# Designing a minibinder for a bacterial YCII-related domain

A binder for this site must cover an uneven hydrophobic surface while accommodating the polar groups around it. The target, a bacterial YCII-related domain-containing protein, presents methionine, phenylalanine and proline side chains alongside carboxylates, amides and exposed backbone. Burying nonpolar surface is generally favorable, but a polar group that loses its water needs a new partner.

Target sequence: MSKFVLAHIGFEQPTDEIMAAWMKWFEDIKDLTVENVGLGIGKEVSPAGIKDINFDSQVTTGYTIIEVESLDEAVKIAQACPSITSIKVQEVRSH

Starting binder sequence: HEKSLDELYEELEELLEEMVGEGAPQYDMPISMIIVYLELLVEEVPNGREIVEEMIKQVKELKEENPDMDPEEKMREVVKLLNELEKKAKENQ

Computed backbone of the complex, before any changes:
């Protein structure tokens, strides 16, 4: 078993129907979920300076950490998610 | 003294977490999305503080009046409320 980060990309106005689809997906995977974190207002820091993060189709809105046997299984779970733009799936490296 | 907007957002977030129950990670991101959207709405309208206060009031009533309602159903009602308040606020601009 390994841990994988699913980084949720994109933001849109919540509706009843969209939120129901999201809650169903999170419920379906709750027994595999190690951590689930929403991300709010923030800033981007770079050599060019500091700018506010816009909540648009490209923002990271949260991450879900799951524990499954392989990257292929983590990708399969991400494919079932009602994603807005995309989900970046990466293995959490061990100590 | 009067609570800041940040204190009101924290109060609403805590209230939503209490409403769905401890150890329910399936609601963490849905709650975050509600709070963030409300934060964005408040920046767009002149009566933003009143909207946050009304959200808190109605979520408290939803929780108190519906102790046996399923958490998912409560969350759907909160999203409907948010969208209703947005519509009302934008009609008054």

The 93-residue binder meets the target through two helices. Helix 2 reaches the target's strands, the loop around target Phe11 and the helix bearing target Met19, Met23 and Phe26. Helix 4 lies along the stretch from target Gln13 to Met23.

All structures and outcomes described here are model predictions, and none comes from an experiment. Each trial alters the baseline, the best design so far, and its substitutions are carried forward only if predicted binding improves. Substitutions are always in the binder, and target residues are identified as such.

## Trial 1: Arg76Met

Arg76, on helix 4, rests against target Asp16 and Ala20 and forms a salt bridge with the aspartate. With methionine here, predicted binding is unchanged. Met76 touches both of those residues and also target Met19 and Met23, so added nonpolar contact may offset the lost salt bridge.

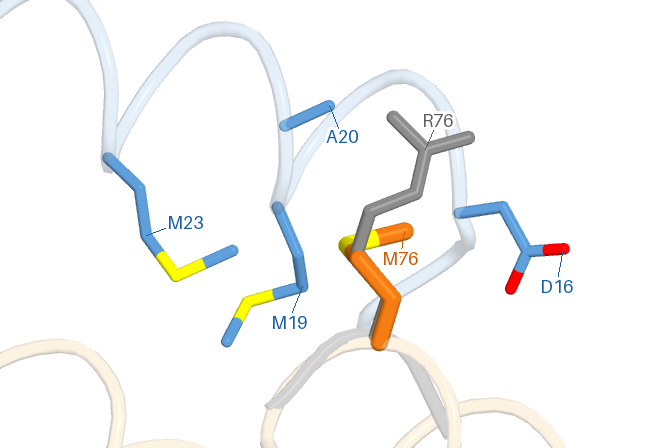
Arg76Met beside target Asp16, Met19, Ala20 and Met23, with the old side chain in gray, the new one in orange and target residues in blue. These views use one predicted model apiece and draw its polar contacts as dashes; the text goes by what most predictions agree on, which may be fewer bonds.

## Trial 2: Tyr37Leu and Glu86Ile

Tyr37, on helix 2, lies against target Phe11, Gln13 and Pro14. Both it and Glu86, on helix 4, hydrogen-bond to target Gln13. The pair of substitutions is predicted to be neutral. Leu37 meets the same loop residues and Ile86 touches the glutamine, while binder Pro30 gains target Trp22 and Arg76 loses its salt bridge. The hydrogen bonds appear dispensable, or else new packing compensates for them.

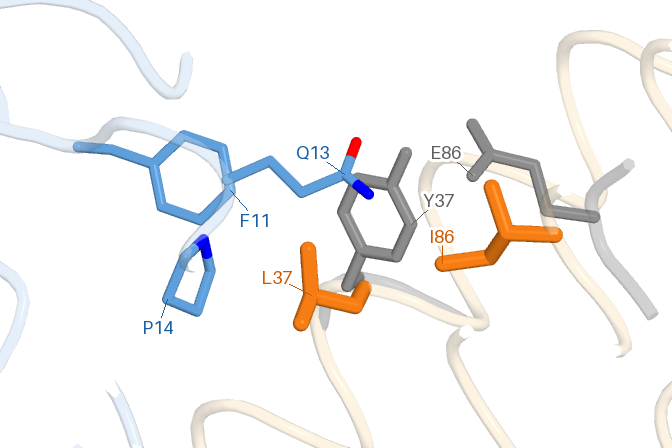
Tyr37Leu and Glu86Ile with target Phe11, Gln13 and Pro14.

## Trial 3: Leu40Val and Asn83Phe

Leu40, on helix 2, contacts target Phe11 and Phe55. Asn83, on helix 4, hydrogen-bonds to target Gln13 and the backbone of target Pro14. This variant is expected to be a weaker binder. The shorter Val40 no longer reaches target Phe55, and Phe83 trades its hydrogen bonds for contact with target Pro14, Thr15, Asp16 and Met19. Either loss could be responsible.

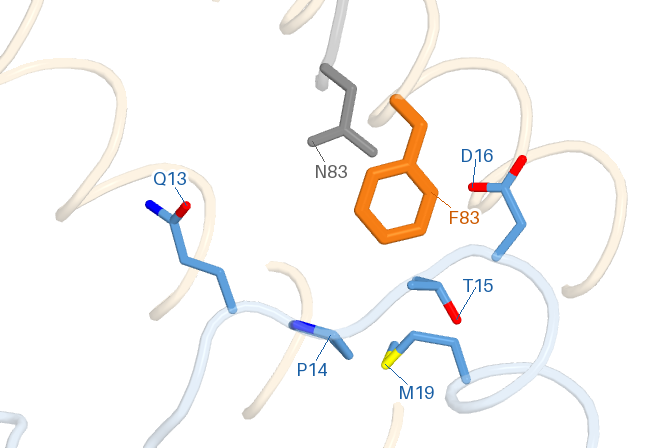
Asn83Phe with target Gln13, Pro14, Thr15, Asp16 and Met19.

## Trial 4: Arg76Lys

Lysine preserves the positive charge with which Arg76 pairs with target Asp16. Predicted binding is reduced. Lys76 touches only target Ala20, probably because its shorter side chain neither reproduces arginine's salt bridge nor supplies the extra packing seen with methionine.

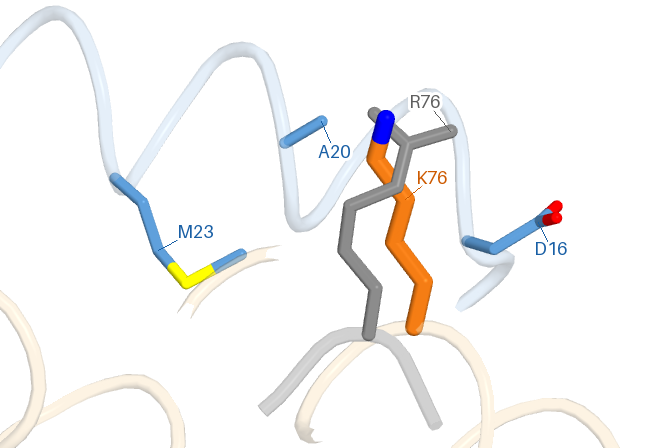
Arg76Lys with target Asp16, Ala20 and Met23.

## Trial 5: Glu39Asp

Glu39, on helix 2, only grazes target Ile41, and aspartate shortens it by one methylene group. The substitution is predicted to be deleterious. Asp39 makes the same marginal contact, so the interface offers no explanation. Aspartate's lower helix propensity is one possible cause.

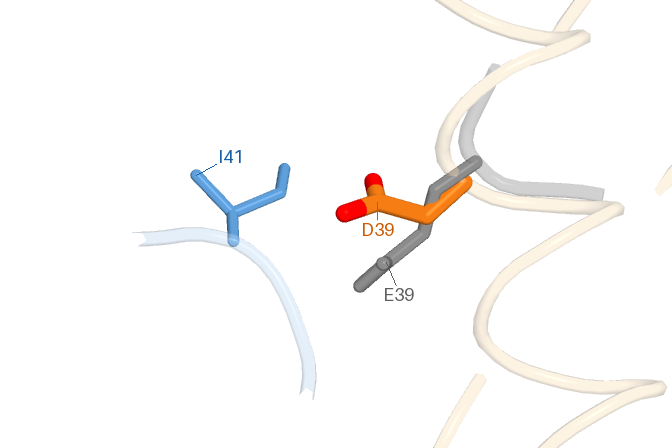
Glu39Asp near target Ile41.

## Trial 6: Val79Leu and Leu82Ser

On helix 4, Val79 sits against target Pro14, Thr15, Asp16 and Met19, whereas Leu82 has no consistent contact with the target. Together the substitutions reduce predicted binding. Leu79 keeps the same neighbors and Ser82 stays off the interface, but binder Tyr37, Arg76 and Lys80 lose contact with target Phe11, Ala20 and Asp16, respectively. Extra bulk at 79 may shift the helices, or serine at 82 may weaken their support.

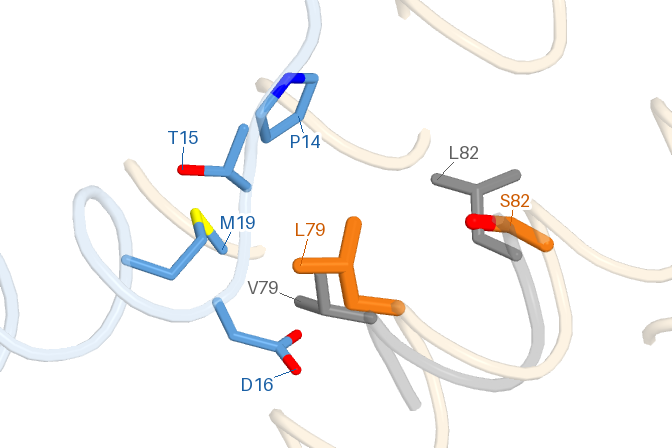
Val79Leu and Leu82Ser with target Pro14, Thr15, Asp16 and Met19.

## Trial 7: Arg76Ala

Alanine removes most of the side chain that spans target Asp16 and Ala20. The result is expected to be a weaker binder. Ala76 scarcely reaches the aspartate. Taken with the lysine and methionine variants, this suggests that the position needs either a well-placed salt bridge or broad nonpolar contact.

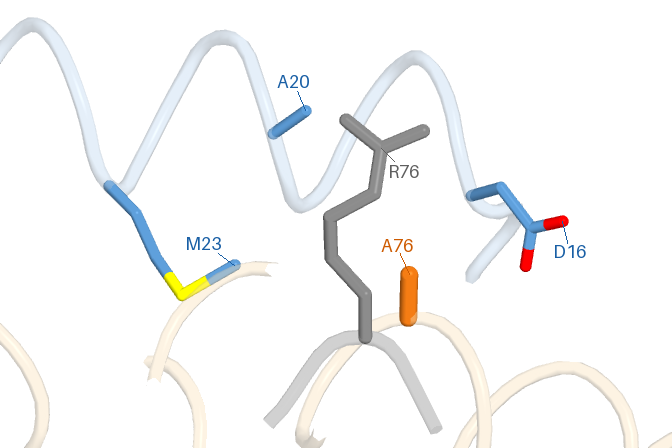
Arg76Ala with target Asp16, Ala20 and Met23.

## Trial 8: Tyr37Ile

A branched aliphatic side chain replaces the ring that covers target Phe11, Gln13 and Pro14. Predicted binding is unchanged. Ile37 still touches the phenylalanine and glutamine, but gives up the proline and the hydrogen bond. As with leucine, nonpolar contact with this loop seems sufficient.

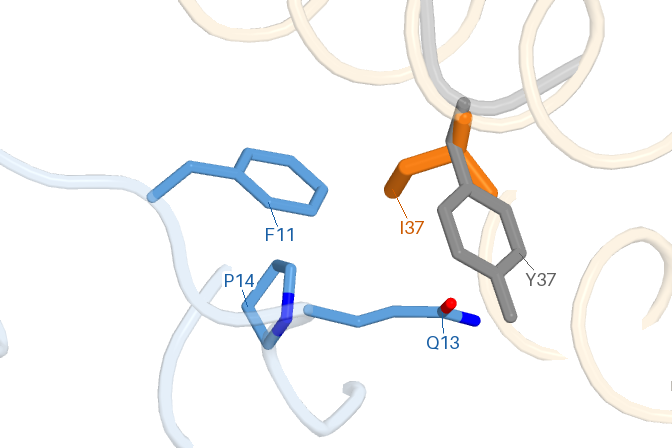
Tyr37Ile with target Phe11, Gln13 and Pro14.

## Trial 9: Tyr37Trp

Tryptophan puts a larger ring where Tyr37 meets the loop and hydrogen-bonds to target Gln13. The substitution is predicted to be neutral. Trp37 contacts target Phe11, Gln13 and Pro14 without that bond. The position appears to tolerate a range of sizes without rewarding bulk.

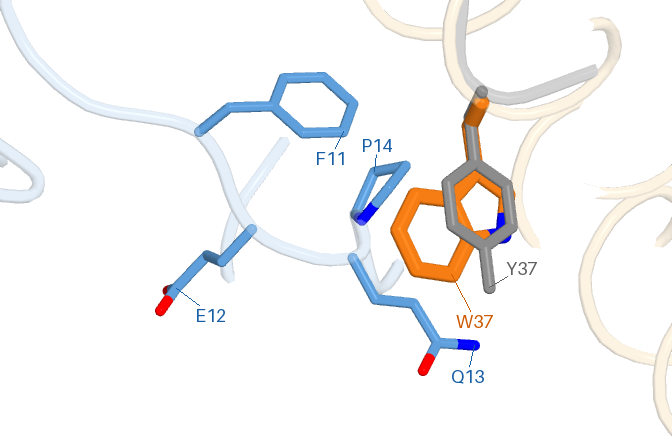
Tyr37Trp with target Phe11, Glu12, Gln13 and Pro14.

## Trial 10: Tyr37Arg

Arginine brings a positive charge to the tyrosine's place beside target Phe11, Gln13 and Pro14. Predicted binding is reduced. Arg37 retains only the first two contacts, and binder Arg76 loses both its packing and its salt bridge with target Asp16. Isoleucine also misses the proline with no predicted penalty, so the likelier causes are a charge in nonpolar surroundings or the disturbance at Arg76.

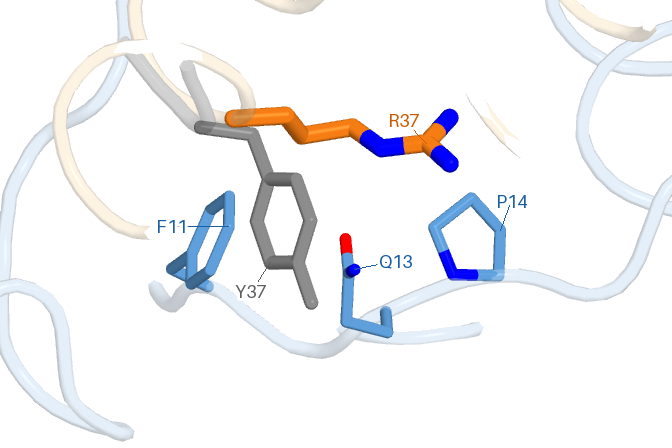
Tyr37Arg with target Phe11, Gln13 and Pro14.

## Trial 11: Leu82Arg

Leu82, which makes no lasting contact with the target, now changes on its own. The substitution is predicted to be deleterious. Arg82 brushes target Gln13, and binder Tyr37 loses its hydrogen bond to that residue. Other variants tolerate losing this bond, so leucine may instead matter for the binder's own packing, which would also fit trial 6.

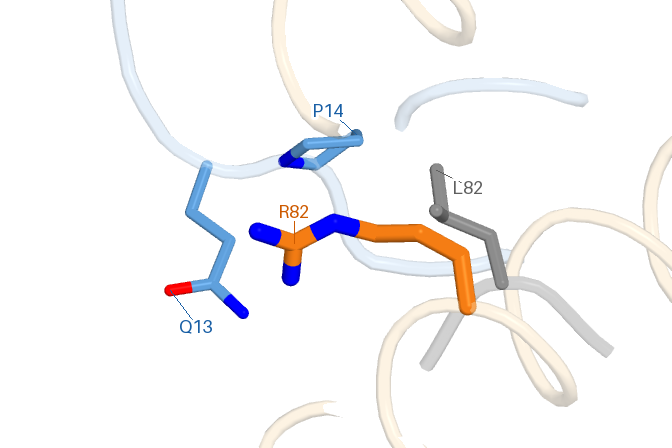
Leu82Arg near target Gln13 and Pro14.

## Trial 12: Pro25Ala

Pro25, on helix 2, makes a backbone hydrogen bond to target Asn36. Alanine leaves predicted binding unchanged. Ala25 makes the same bond, which suggests that the proline ring is not needed to position it.

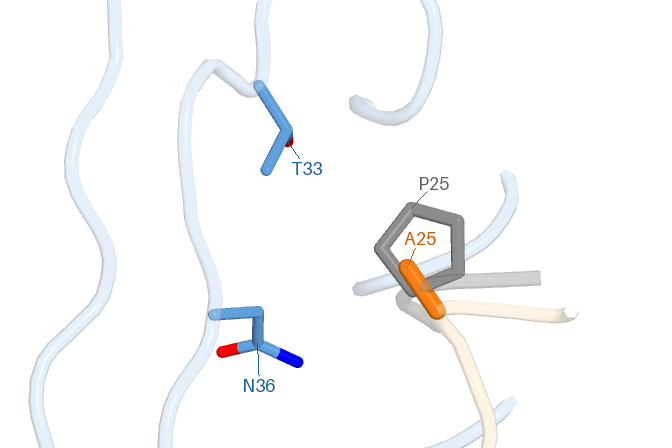
Pro25Ala with target Thr33 and Asn36.

## Trial 13: Glu72Ser

Glu72, on helix 4, leans against target Met23. The serine variant is expected to be a stronger binder and becomes the baseline. Ser72 keeps that contact, and binder Arg76 now reaches the same methionine, although Asn83 loses its hydrogen bond to target Gln13. A small, uncharged residue may suit this hydrophobic patch better than a carboxylate and leave room for the arginine.

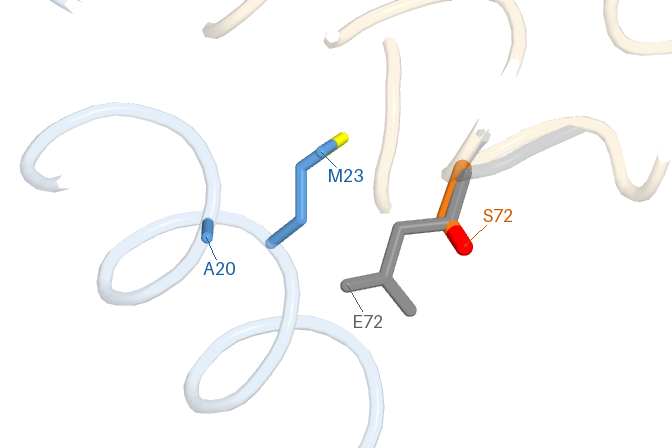
Glu72Ser with target Ala20 and Met23.

## Trial 14: Asp28Pro and Ile34Thr

On helix 2, Asp28 touches target Asn36 and Ile34 touches target Met19. With both replaced, predicted binding is reduced. Pro28 adds contact with target Val37, but Thr34 hardly reaches the methionine. Binder Pro25 also loses its bond to target Asn36, and Leu40 parts from target Phe55. Proline may distort the helix, or threonine may leave nonpolar surface uncovered, and the trial cannot separate these effects.

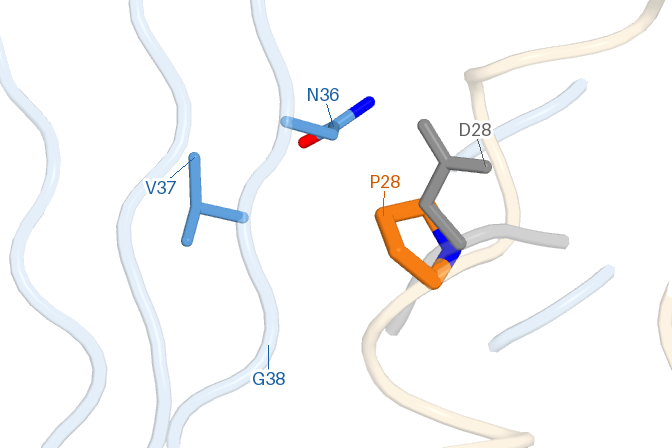
Asp28Pro with target Asn36, Val37 and Gly38.

## Trial 15: Met75Glu

Met75, on helix 4, makes a nonpolar contact with target Met23. Glutamate is predicted to be deleterious here. Glu75 still touches that methionine, but binder Arg76 no longer does. The cost of partly burying a carboxylate probably outweighs the new hydrogen bonds from binder Gln26 and Tyr27 to target Asn36 and Glu27.

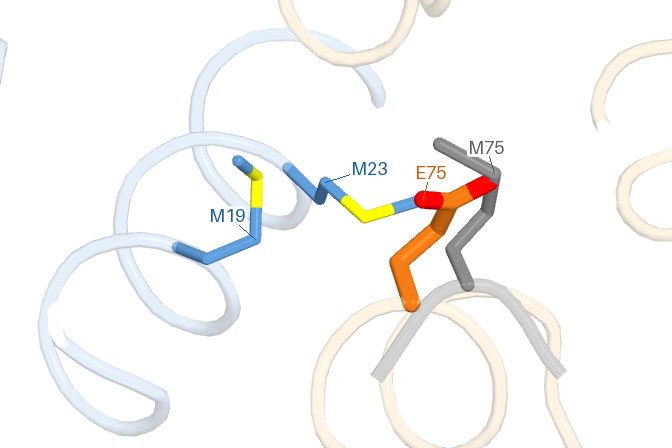
Met75Glu with target Met19 and Met23.

## Trial 16: Pro25Asn and Lys80Arg

Pro25 bonds through its backbone to target Asn36, while Lys80, on helix 4, touches target Asp16 without a salt bridge. Predicted binding is improved, and both substitutions join Glu72Ser in the baseline. Asn25 preserves the backbone bond, and Arg80 forms a salt bridge with the aspartate. That bridge is a plausible source of the gain, although neither substitution is tested alone.

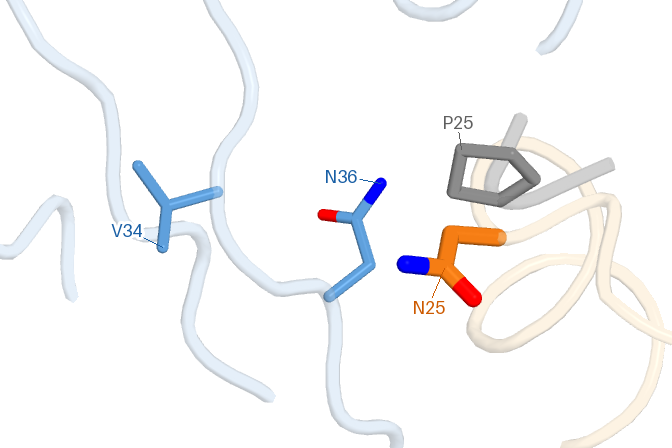
Pro25Asn with target Val34 and Asn36.

## Trial 17: Met29Ile

Met29 extends from helix 2 to target His8, Phe26 and Gly62. Isoleucine is predicted to be beneficial and is carried forward. Ile29 keeps the phenylalanine and glycine contacts and exchanges the histidine for target Asn36 and Val37. Binder Asn25 now touches target Glu35 and hydrogen-bonds to both the backbone and side chain of target Asn36. The shorter, branched residue may let this end of the helix settle against the target strand.

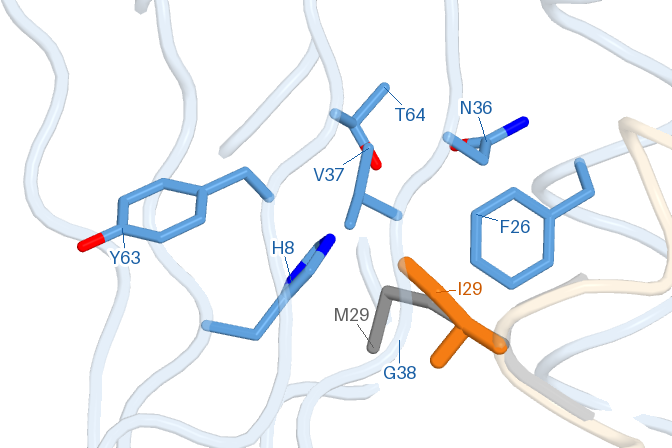
Met29Ile with target His8, Phe26, Asn36, Val37 and their neighbors.

## Trial 18: Asp28Ala

Alanine removes the carboxylate from Asp28, which lies against target Asn36. Predicted binding is unchanged, so the baseline keeps aspartate. Ala28 maintains the contact. Binder Asn25 loses some packing and its bond to the target Asn36 side chain, while Gln26 regains target Phe26. The charge at position 28 appears unnecessary.

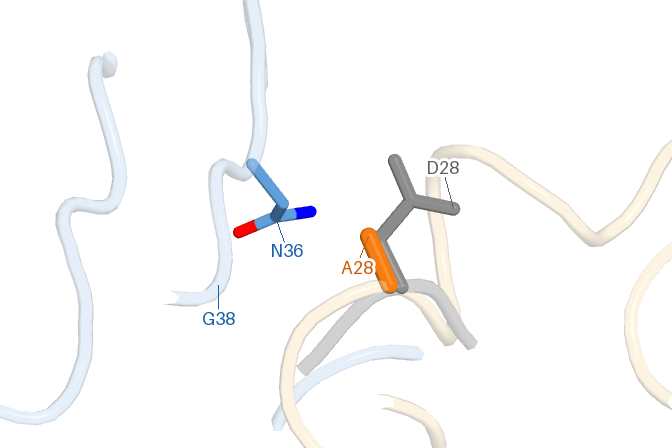
Asp28Ala with target Asn36 and Gly38.

## Trial 19: Val79Ala

In the current baseline, Val79 contacts target Pro14, Thr15 and Met19. Trimming it to alanine is predicted to be neutral, and valine stays. Ala79 only skims this surface, and binder Asn83 loses its bond to the backbone of target Pro14. Binder Met33 and Ile34 now reach that proline, which may make up for the smaller side chain.

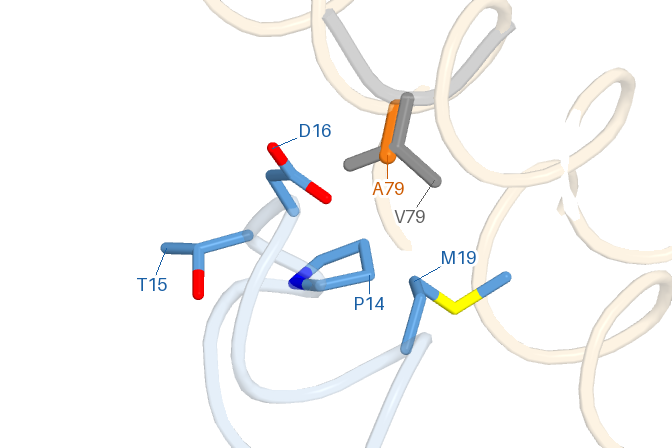
Val79Ala with target Pro14, Thr15, Asp16 and Met19.

## The final design and what the target wants

The best design is that of trial 17, which carries Pro25Asn, Met29Ile, Glu72Ser and Lys80Arg. It is expected to be a far stronger binder than the starting design, and its interface is modelled with confidence.

Final binder sequence: HEKSLDELYEELEELLEEMVGEGANQYDIPISMIIVYLELLVEEVPNGREIVEEMIKQVKELKEENPDMDPSEKMREVVRLLNELEKKAKENQ

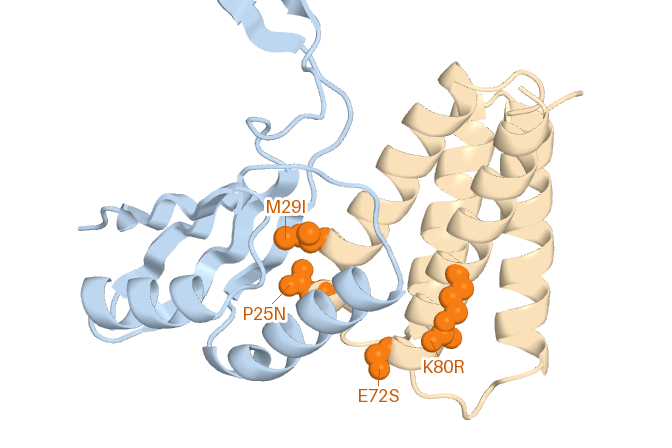
The final complex, with the target in pale blue, the binder in pale orange and the side chains that differ from the start as orange spheres.

The predictions favor a nonpolar center, with binder Ile29, Pro30, Ile34 and Met75 covering target Met19, Met23 and Phe26, and a small, uncharged serine nearby at 72. Binder Val36 and Leu40 cover target Phe11 and Phe55. Position 37 accepts aromatic or aliphatic side chains, and position 79 accepts valine or alanine.

At the polar edges, the predictions favor arginines at 76 and 80 facing target Asp16, although methionine also serves at 76 in the starting design. With isoleucine at 29, Asn25 hydrogen-bonds to target Asn36. The predicted benefit of Asn25 and Arg80 is established only as a pair.

The predictions argue against glutamate at 72 or 75, arginine at 37 or 82, lysine or alanine at 76, and aspartate at 39. They also disfavor Leu40Val with Asn83Phe, Val79Leu with Leu82Ser, and Asp28Pro with Ile34Thr, without showing which member of each pair is responsible. Finally, they favor keeping Glu39 and Leu82, which make little or no contact with the target but may support the helices that do.